Target, archaeal large ribosomal subunit protein uL23: MKDYDVLINPLTTEKSVRLMESQNKLVFVVSPKSTKLEVKKAVETMFNVKVEKVNTQIQKGRKVALITLGADFSAMDIATKLGIL

Starting antibody Fv: VH: QVQLVQSGAEVKETGESLNISCKVSGNYVPYFWTSWVRQMPGNGLEWMGRIQPGISLINYRPSFQGHVTISADKSTSTAYLQWRSLKASDTAMYYCARFELPLSKKSLKSPDRNIWGQGTMVTVSS VL: EIVMTQSPLTLPVTPGAPASISCRSSQSVVSSKGKSYLDWYLQKPGQSPQLLIYLASNRDSGVPDRFSGSGSGTDFTLKISRVEAEDVGVYYCMQDLRGVDFGQGTRLEIK

Here is the predicted structure of the unmutated complex.
């Protein structure tokens, strides 16, 4: 799967903001066919960051990725800088 | 080598519409961020907004929101800046640029950070 | 929006002399990780802007070591240890922590 088909849109719900603050995670809707490795690569490319871990789950029929950033990066700072919030 | 190649100079009249373009050439990544920057004659640089077409994210400087439209076409790797009705005060040089910088010195992605197009001169006469 | 204020706006310099340009932001441009999202650009006559310094103090590839950046919080300085004729142009500071804002520019001139 090509990198540009992996990420669909960020989630900026109240729950997602709490994950950014408390767990240093970004939350994205991702392609149903995407792998965790493809998600990791896409996020690292898009935001020029280091990804420590990707978890995926199904929410309301959509595949959602919880993306933990490396300690040198802040999910809240990235979201603020890029206008995601 | 990534380059941003802009459409050619424009001479228009007030009230006309305009669409100028910025094409990414070379090694394209669809997550490529593209900003638009205005430089009025004899004046400084002014950020107008940016787009990330991969996740449909558009940010506008508030003073430009509603006055221009920023868009992109992923299939052609092209970003656009559009006016529905030009004013004489829109006379300026318009640059597209990528401002994606490392957020930390430990970032693994470094060489294609700050890239600017050649500029598109837009002249609007009354 | 963050107001970026540069001084001086015009800087005449004798060749070989040092130069110093100040940039102040209306709000802190420092992230929670201590990174200053403050860049310096040079626009030479007739050219697109080119990056000189990123994250306050890091020289971009190919930038001579006579250019240095410093500062934190809201106060930043670009220094040129010995000005050369090729350094003529307009220097801009820029923040990109919250949106993007440029300073007014400083025109460096050889006198």
């Amino acid at each position: 799967m090509k990198d540009y088909d992996v990420l669909i849109n960020p989630l900026t719900t109240e729950k997602s903001v709490r994950l950014m603050e408390s767990q240093n995670k970004l939350v994205f809707v991702v392609s149903p066919k995407s792998t965790k490795l493809e998600v990791k690569k896409a996020v690292e490319t898009m935001f020029n960051v280091k990804v420590e871990k990707v978890n995926t789950q199904i929410q309301k029929g959509r595949k959602v990725a919880l993306i933990t950033l490396g300690a040198d990066f802040s999910a809240m700072d990235i979201a603020t800088k890029l206008g995601i919030l | 080598q990534v380059q941003l190649v802009q459409s050619g100079a424009e001479v228009k009249e007030t009230g006309e519409s305009l669409n100028i373009s910025c094409k990414v050439s070379g090694n394209y990544v669809p997550y490529f961020w593209t900003s638009w920057v205005r430089q009025m004659p004899g004046n400084g640089l002014e950020w107008m907004g940016r787009i990330q077409p991969g996740i449909s994210l558009i940010n506008y400087r508030p003073s430009f929101q509603g006055h221009v439209t920023i868009s992109a076409d992923k299939s052609t790797s092209t970003a656009y800046l559009q006016w529905r009705s030009l004013k004489a005060s829109d006379t300026a040089m318009y640059y597209c640029a990528r401002f994606e910088l490392p957020l930390s010195k430990k970032s693994l992605k470094s060489p294609d950070r700050n890239i600017w197009g050649q500029g598109t001169m837009v002249t609007v006469s009354s | 929006e963050i107001v970026m204020t540069q001084s001086p706006l015009t800087l005449p310099v004798t060749p070989g002399a040092p130069a110093s340009i100040s940039c102040r932001s209306s709000q802190s441009v420092v992230s929670s990780k201590g990174k200053s999202y403050l860049d310096w650009y040079l626009q030479k006559p007739g050219q697109s802007p080119q990056l000189l310094i990123y994250l306050a103090s890091n020289r971009d590839s190919g930038v001579p070591d006579r250019f240095s950046g410093s500062g934190s919080g809201t106060d930043f300085t670009l220094k040129i240890s010995r000005v050369e004729a090729e350094d003529v142009g307009v220097y801009y500071c820029m923040q990109d922590l919250r949106g993007v804002d440029f300073g007014q520019g400083t025109r460096l001139e050889i006198k």

The site combines a hydrophobic patch (L7, F28, M46), a loop around N48, and a stretch from D72 to L82 that mixes charged and nonpolar side chains. Target residues carry no prefix, while H: and L: mark the antibody's heavy and light chains, each numbered sequentially. All structures and binding outcomes here are a model's predictions, not measurements. Each variant is built on and compared with the incumbent, the best design so far.

The first variant is H:I55G/L:Y37M. H:I55, in CDR-H2, rests on L7, F28 and M46, and L:Y37, in CDR-L1, lies against K81. The variant ranks lower. Glycine keeps no stable contact and methionine only grazes K81, so lost nonpolar packing at either position could be responsible.

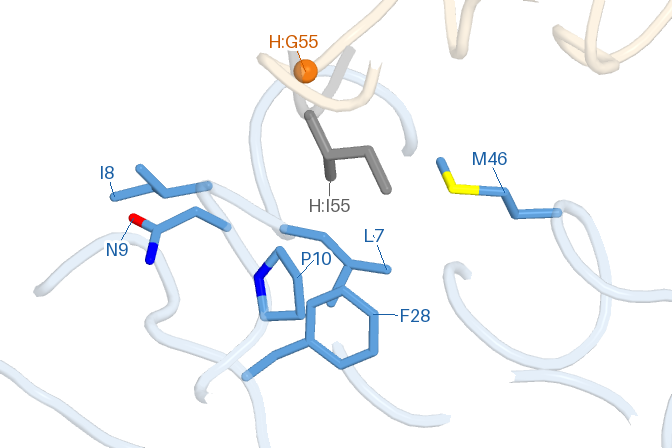
H:I55G beside L7, F28 and M46, with the old side chain gray, the new one orange and target residues blue. In every panel, a dashed line is a polar contact in that particular model; a bond that most other predictions lack is treated as absent in the text.

H:I55T/H:K106L changes the same isoleucine and a CDR-H3 lysine that brushes D72. By the model, it is far less likely to bind. The pose shifts, threonine only skims I8, M46 and F47, and leucine scarcely reaches N48. Threonine is branched like isoleucine, but may be too small and polar for this patch.

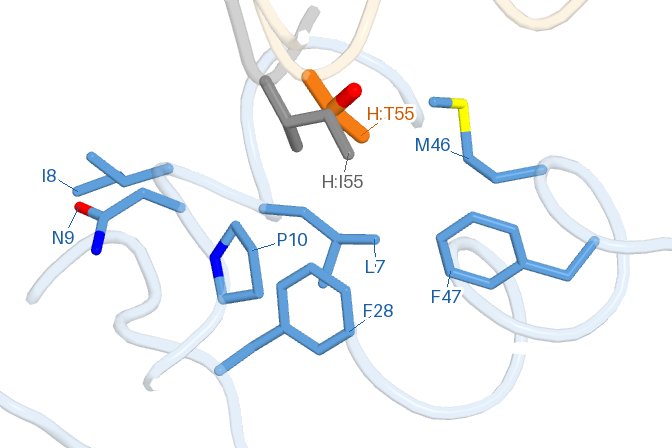
H:I55T with L7, I8, F28, M46 and F47.

In H:E100Q/L:S32R, the CDR-H3 glutamate lightly touches M46, F47 and N48, while the CDR-L1 serine hydrogen-bonds to S74 and D77. This pair ranks higher and becomes the incumbent. Arginine keeps the backbone hydrogen bond to D77, adds a salt bridge to it and leans on M76; glutamine only grazes N48. Pairing with D77 and removing an unpartnered charge are both plausible benefits.

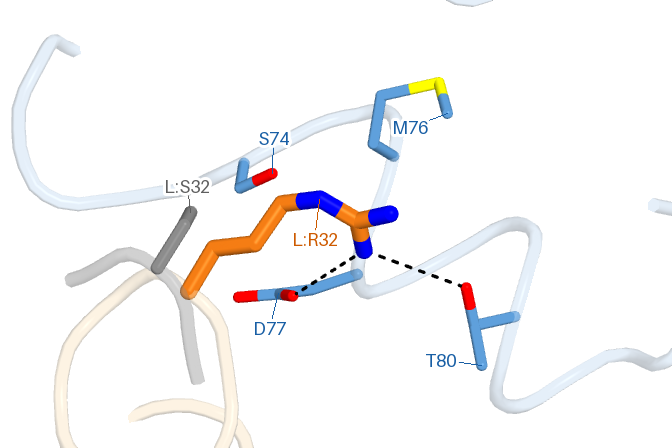
L:S32R with S74, M76, D77 and T80.

H:L101V/H:S107K alters a CDR-H3 leucine lying against K81 and a serine hydrogen-bonded to the N48 backbone. The ranking is about level, and the incumbent stays. H:V101 bonds to N48 through its own backbone, whereas lysine finds no lasting partner. The gain and loss may cancel.

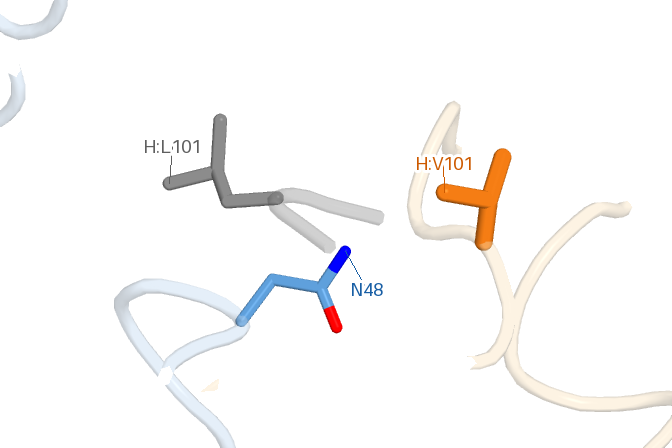
H:L101V beside N48, with the incumbent superposed on the variant's pose.

H:I55P/H:N59Y replaces the isoleucine on the hydrophobic patch and a CDR-H2 asparagine that now hydrogen-bonds to the L82 backbone. It ranks far lower. Proline retains only M46, and tyrosine lies against G83 without the bond. Reduced coverage of the patch and the missing polar contact may both contribute.

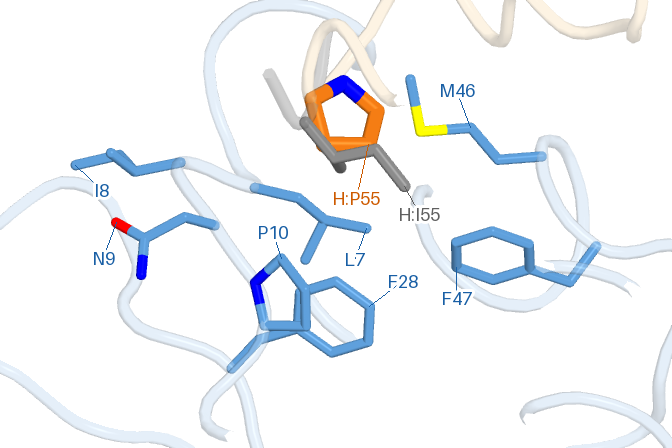
H:I55P with L7, F28 and M46.

Next is H:Q52Y/L:D96Q. H:Q52, in CDR-H2, touches M46, and L:D96, in CDR-L3, holds K81 by a salt bridge and a backbone hydrogen bond. Binding becomes much less likely in the model. Tyrosine still meets M46, but the new glutamine merely rests against K81. Losing the charge pair is a reasonable explanation, though the bulkier ring may share the cost.

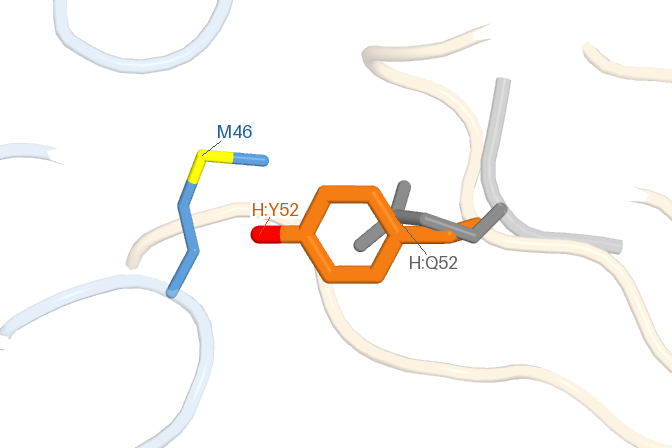
H:Q52Y beside M46.

H:R50S/H:L108F exchanges a CDR-H2 arginine that hydrogen-bonds to the K81 backbone and a CDR-H3 leucine resting on N48. The result ranks lower. Serine, probably too short to reach, makes no stable contact, and phenylalanine hardly touches N48 despite its size.

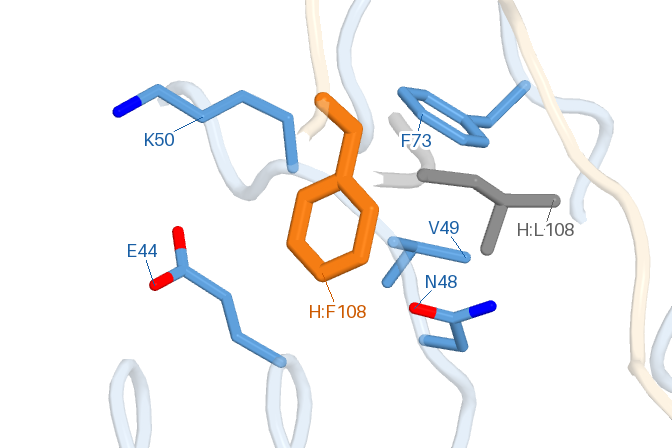
H:L108F near N48, V49 and F73, with the incumbent superposed on the variant's pose.

H:I55F/H:S104A puts a ring in place of the isoleucine over L7, F28 and M46, and trims a CDR-H3 serine beside F73. This variant falls far below the incumbent. Alanine still touches F73, while phenylalanine spreads to I8 and N9 but leaves L7. H:L57 also loses L82 and I84, suggesting that the ring may displace its neighbors.

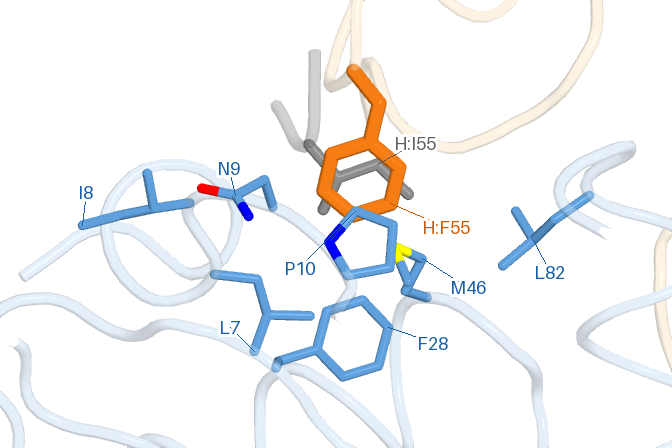
H:I55F with L7, I8, N9, F28 and M46.

H:I55D/L:K33R changes the isoleucine together with a CDR-L1 lysine that lies along D72, F73 and S74 and hydrogen-bonds to D77 and the A71 backbone. The model finds it far less likely to bind and cannot place it reliably, so no new contacts can be read. Burying a carboxylate among hydrophobic residues would be costly, and seems a likelier cause than exchanging one cation for another.

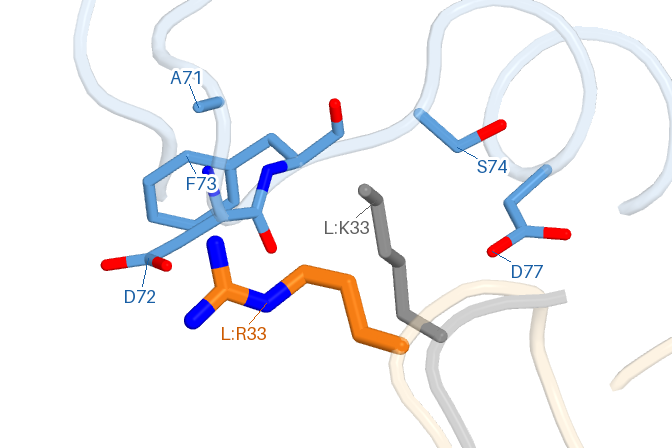
L:K33R near A71, D72, F73, S74 and D77, with the variant superposed on the incumbent's pose.

H:I55F/H:N59S again enlarges the residue on the patch, this time shortening the asparagine bonded to L82. It ranks much lower. In a shifted pose, phenylalanine reaches I8, N9, P10, F28 and L82 but leaves L7 and M46, and serine has no lasting contact. Both phenylalanine variants thus suggest that fit matters more here than bulk.

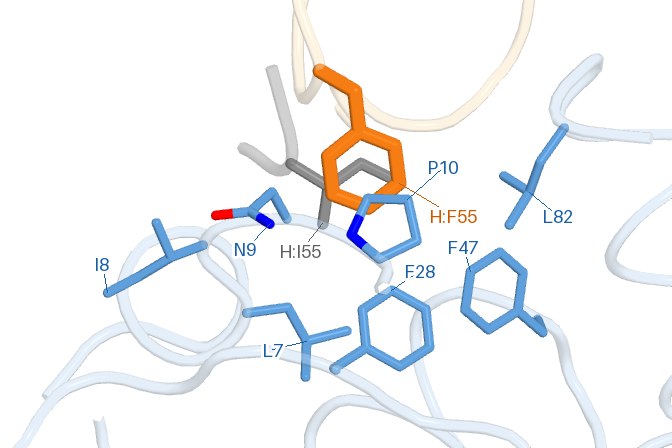
H:I55F with I8, N9, P10, F28 and L82.

H:L101V/H:L108P replaces the CDR-H3 leucines that touch K81 and N48, respectively. It ranks higher and takes over as incumbent. H:V101 again makes its backbone bond to N48, and proline rests on both N48 and V49. Elsewhere, H:W33 bonds to the M46 backbone and H:I55 reaches I8. Proline may stiffen the loop in a suitable shape, although valine made similar gains in the earlier, level variant and neither substitution is tested alone.

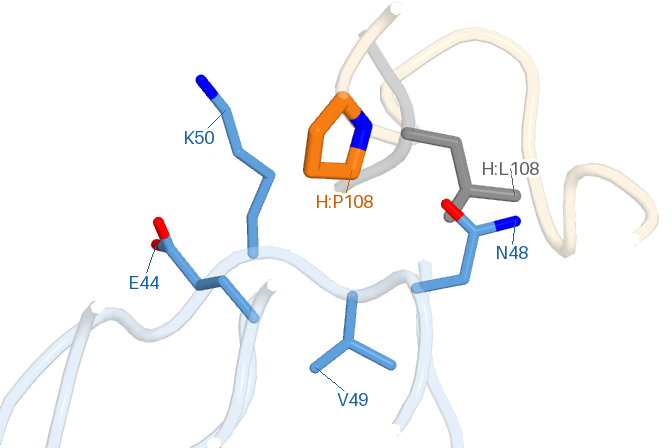
H:L108P with N48 and V49, the preceding design superposed on the variant's pose.

In H:S104T/L:Y37F, the serine now touches D72 and F73, and the tyrosine lies against D77 and K81 while hydrogen-bonding to D77. The pair ranks lower. Threonine keeps only F73, and phenylalanine, lacking the hydroxyl, loses D77 and just brushes K81. L:R32 regains a salt bridge to D77 that the incumbent lacks, apparently without making up for these losses.

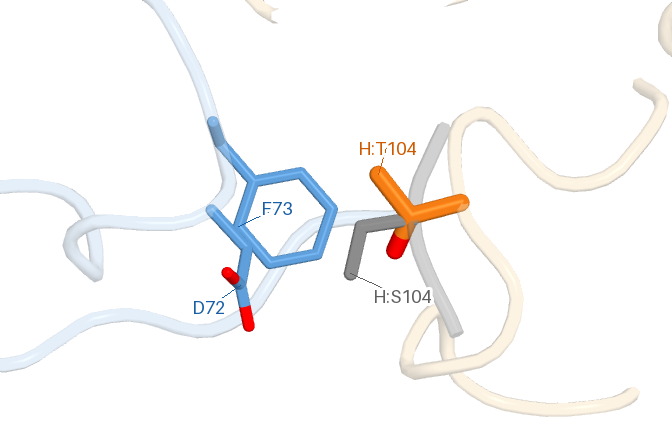
H:S104T with D72 and F73.

H:Q52F/L:Y37F combines removal of that D77-bonded hydroxyl with replacement of the glutamine on M46. Predicted binding is far less likely. The rings touch M46 and K81, respectively, but H:W33, H:Q100 and H:V101 lose their hydrogen bonds to M46, T45 and N48. Both aromatics tried at H:52 accompany large drops, so a ring may crowd this region.

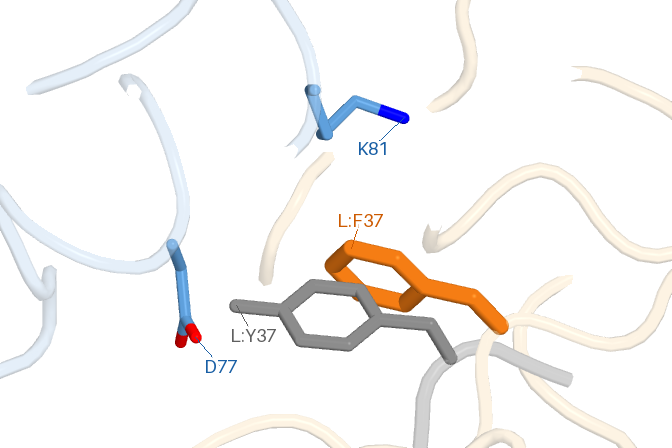
L:Y37F with D77 and K81.

H:S104T/L:N58V pairs the change beside D72 and F73 with one at a CDR-L2 asparagine that has no stable target contact. This variant ranks below the incumbent. Valine makes no contact either, while threonine and nearby H:K106 both lose D72. With its partner off the interface, threonine is the likelier cause, perhaps because its extra methyl disturbs the loop.

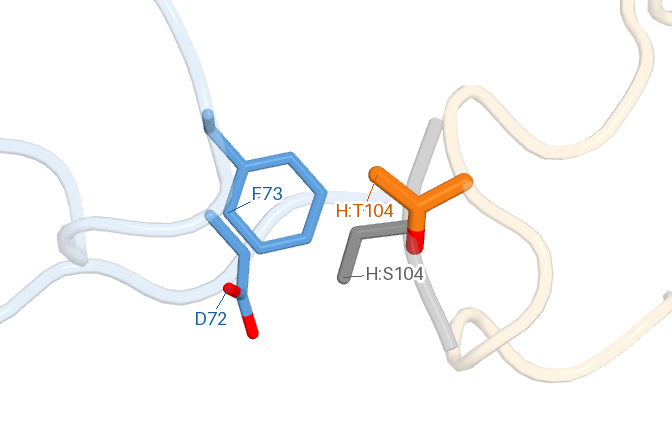
H:S104T beside D72 and F73.

H:Y31E/H:V101G replaces a CDR-H1 tyrosine that covers A42, T45 and M46 and bonds to the D3 backbone, along with the valine bonded to N48. The model rates it less likely to bind. Glutamate keeps M46 but brings its negative charge near D3, and glycine loses N48. Repulsion and a more flexible loop are both plausible penalties.

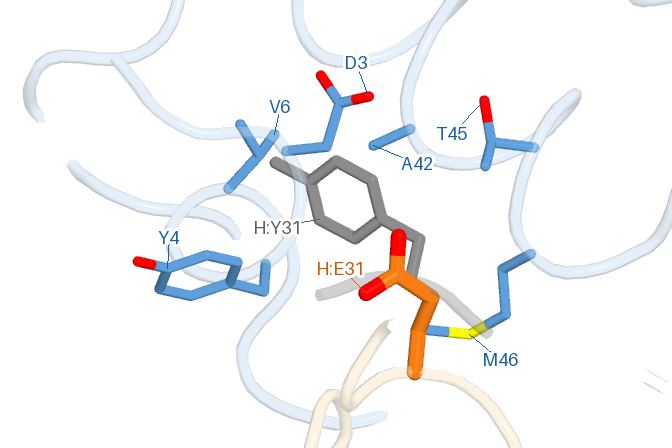
H:Y31E with D3, A42, T45 and M46.

H:Y28F/H:L57V modifies a CDR-H1 tyrosine lying on Y4 and a CDR-H2 leucine against L82 and I84. The ranking is essentially unchanged, and the incumbent is retained. Phenylalanine loses Y4 and valine only skims its neighbors, which suggests that these contacts contribute little.

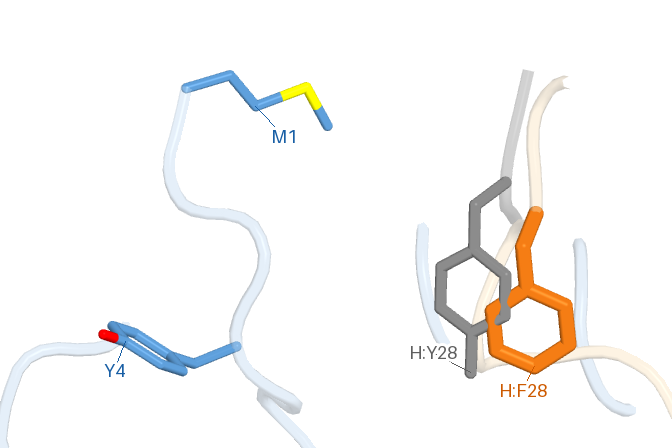
H:Y28F with M1 and Y4.

The best design carries H:E100Q/H:L101V/H:L108P/L:S32R. It ranks far higher than the start, and its interface is predicted with confidence.

Final sequence: VH: QVQLVQSGAEVKETGESLNISCKVSGNYVPYFWTSWVRQMPGNGLEWMGRIQPGISLINYRPSFQGHVTISADKSTSTAYLQWRSLKASDTAMYYCARFQVPLSKKSPKSPDRNIWGQGTMVTVSS VL: EIVMTQSPLTLPVTPGAPASISCRSSQSVVSRKGKSYLDWYLQKPGQSPQLLIYLASNRDSGVPDRFSGSGSGTDFTLKISRVEAEDVGVYYCMQDLRGVDFGQGTRLEIK

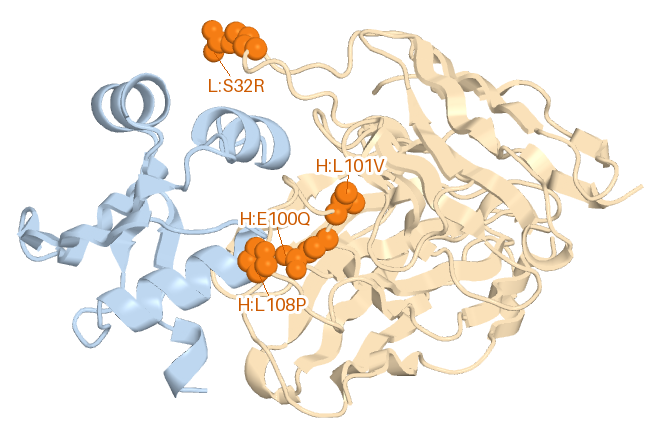
The final complex, with the target pale blue, the binder pale orange and side chains that differ from the start as orange spheres.

Because substitutions came in pairs, single-position preferences remain inferences. The predictions favor a branched hydrophobic side chain at H:55 over L7, F28 and M46, where every replacement for isoleucine belonged to a lower-ranking variant. Along T45 to V49 they favor tyrosine at H:31, the backbone-directed hydrogen bonds of H:W33 and neutral H:Q100, and compact H:V101 and H:P108. D77 and K81 suit polar partners: the L:Y37 hydroxyl, acidic L:D96 and long H:R50, with H:N59 bonding to neighboring L82. Small H:S104 fits beside D72 and F73. L:R32 is carried forward but has no stable contact in the final model, so its role is uncertain. The predictions disfavor rings at H:52 and H:55, negative charge on the hydrophobic patch or near D3, and stripping polar partners from D77 and K81.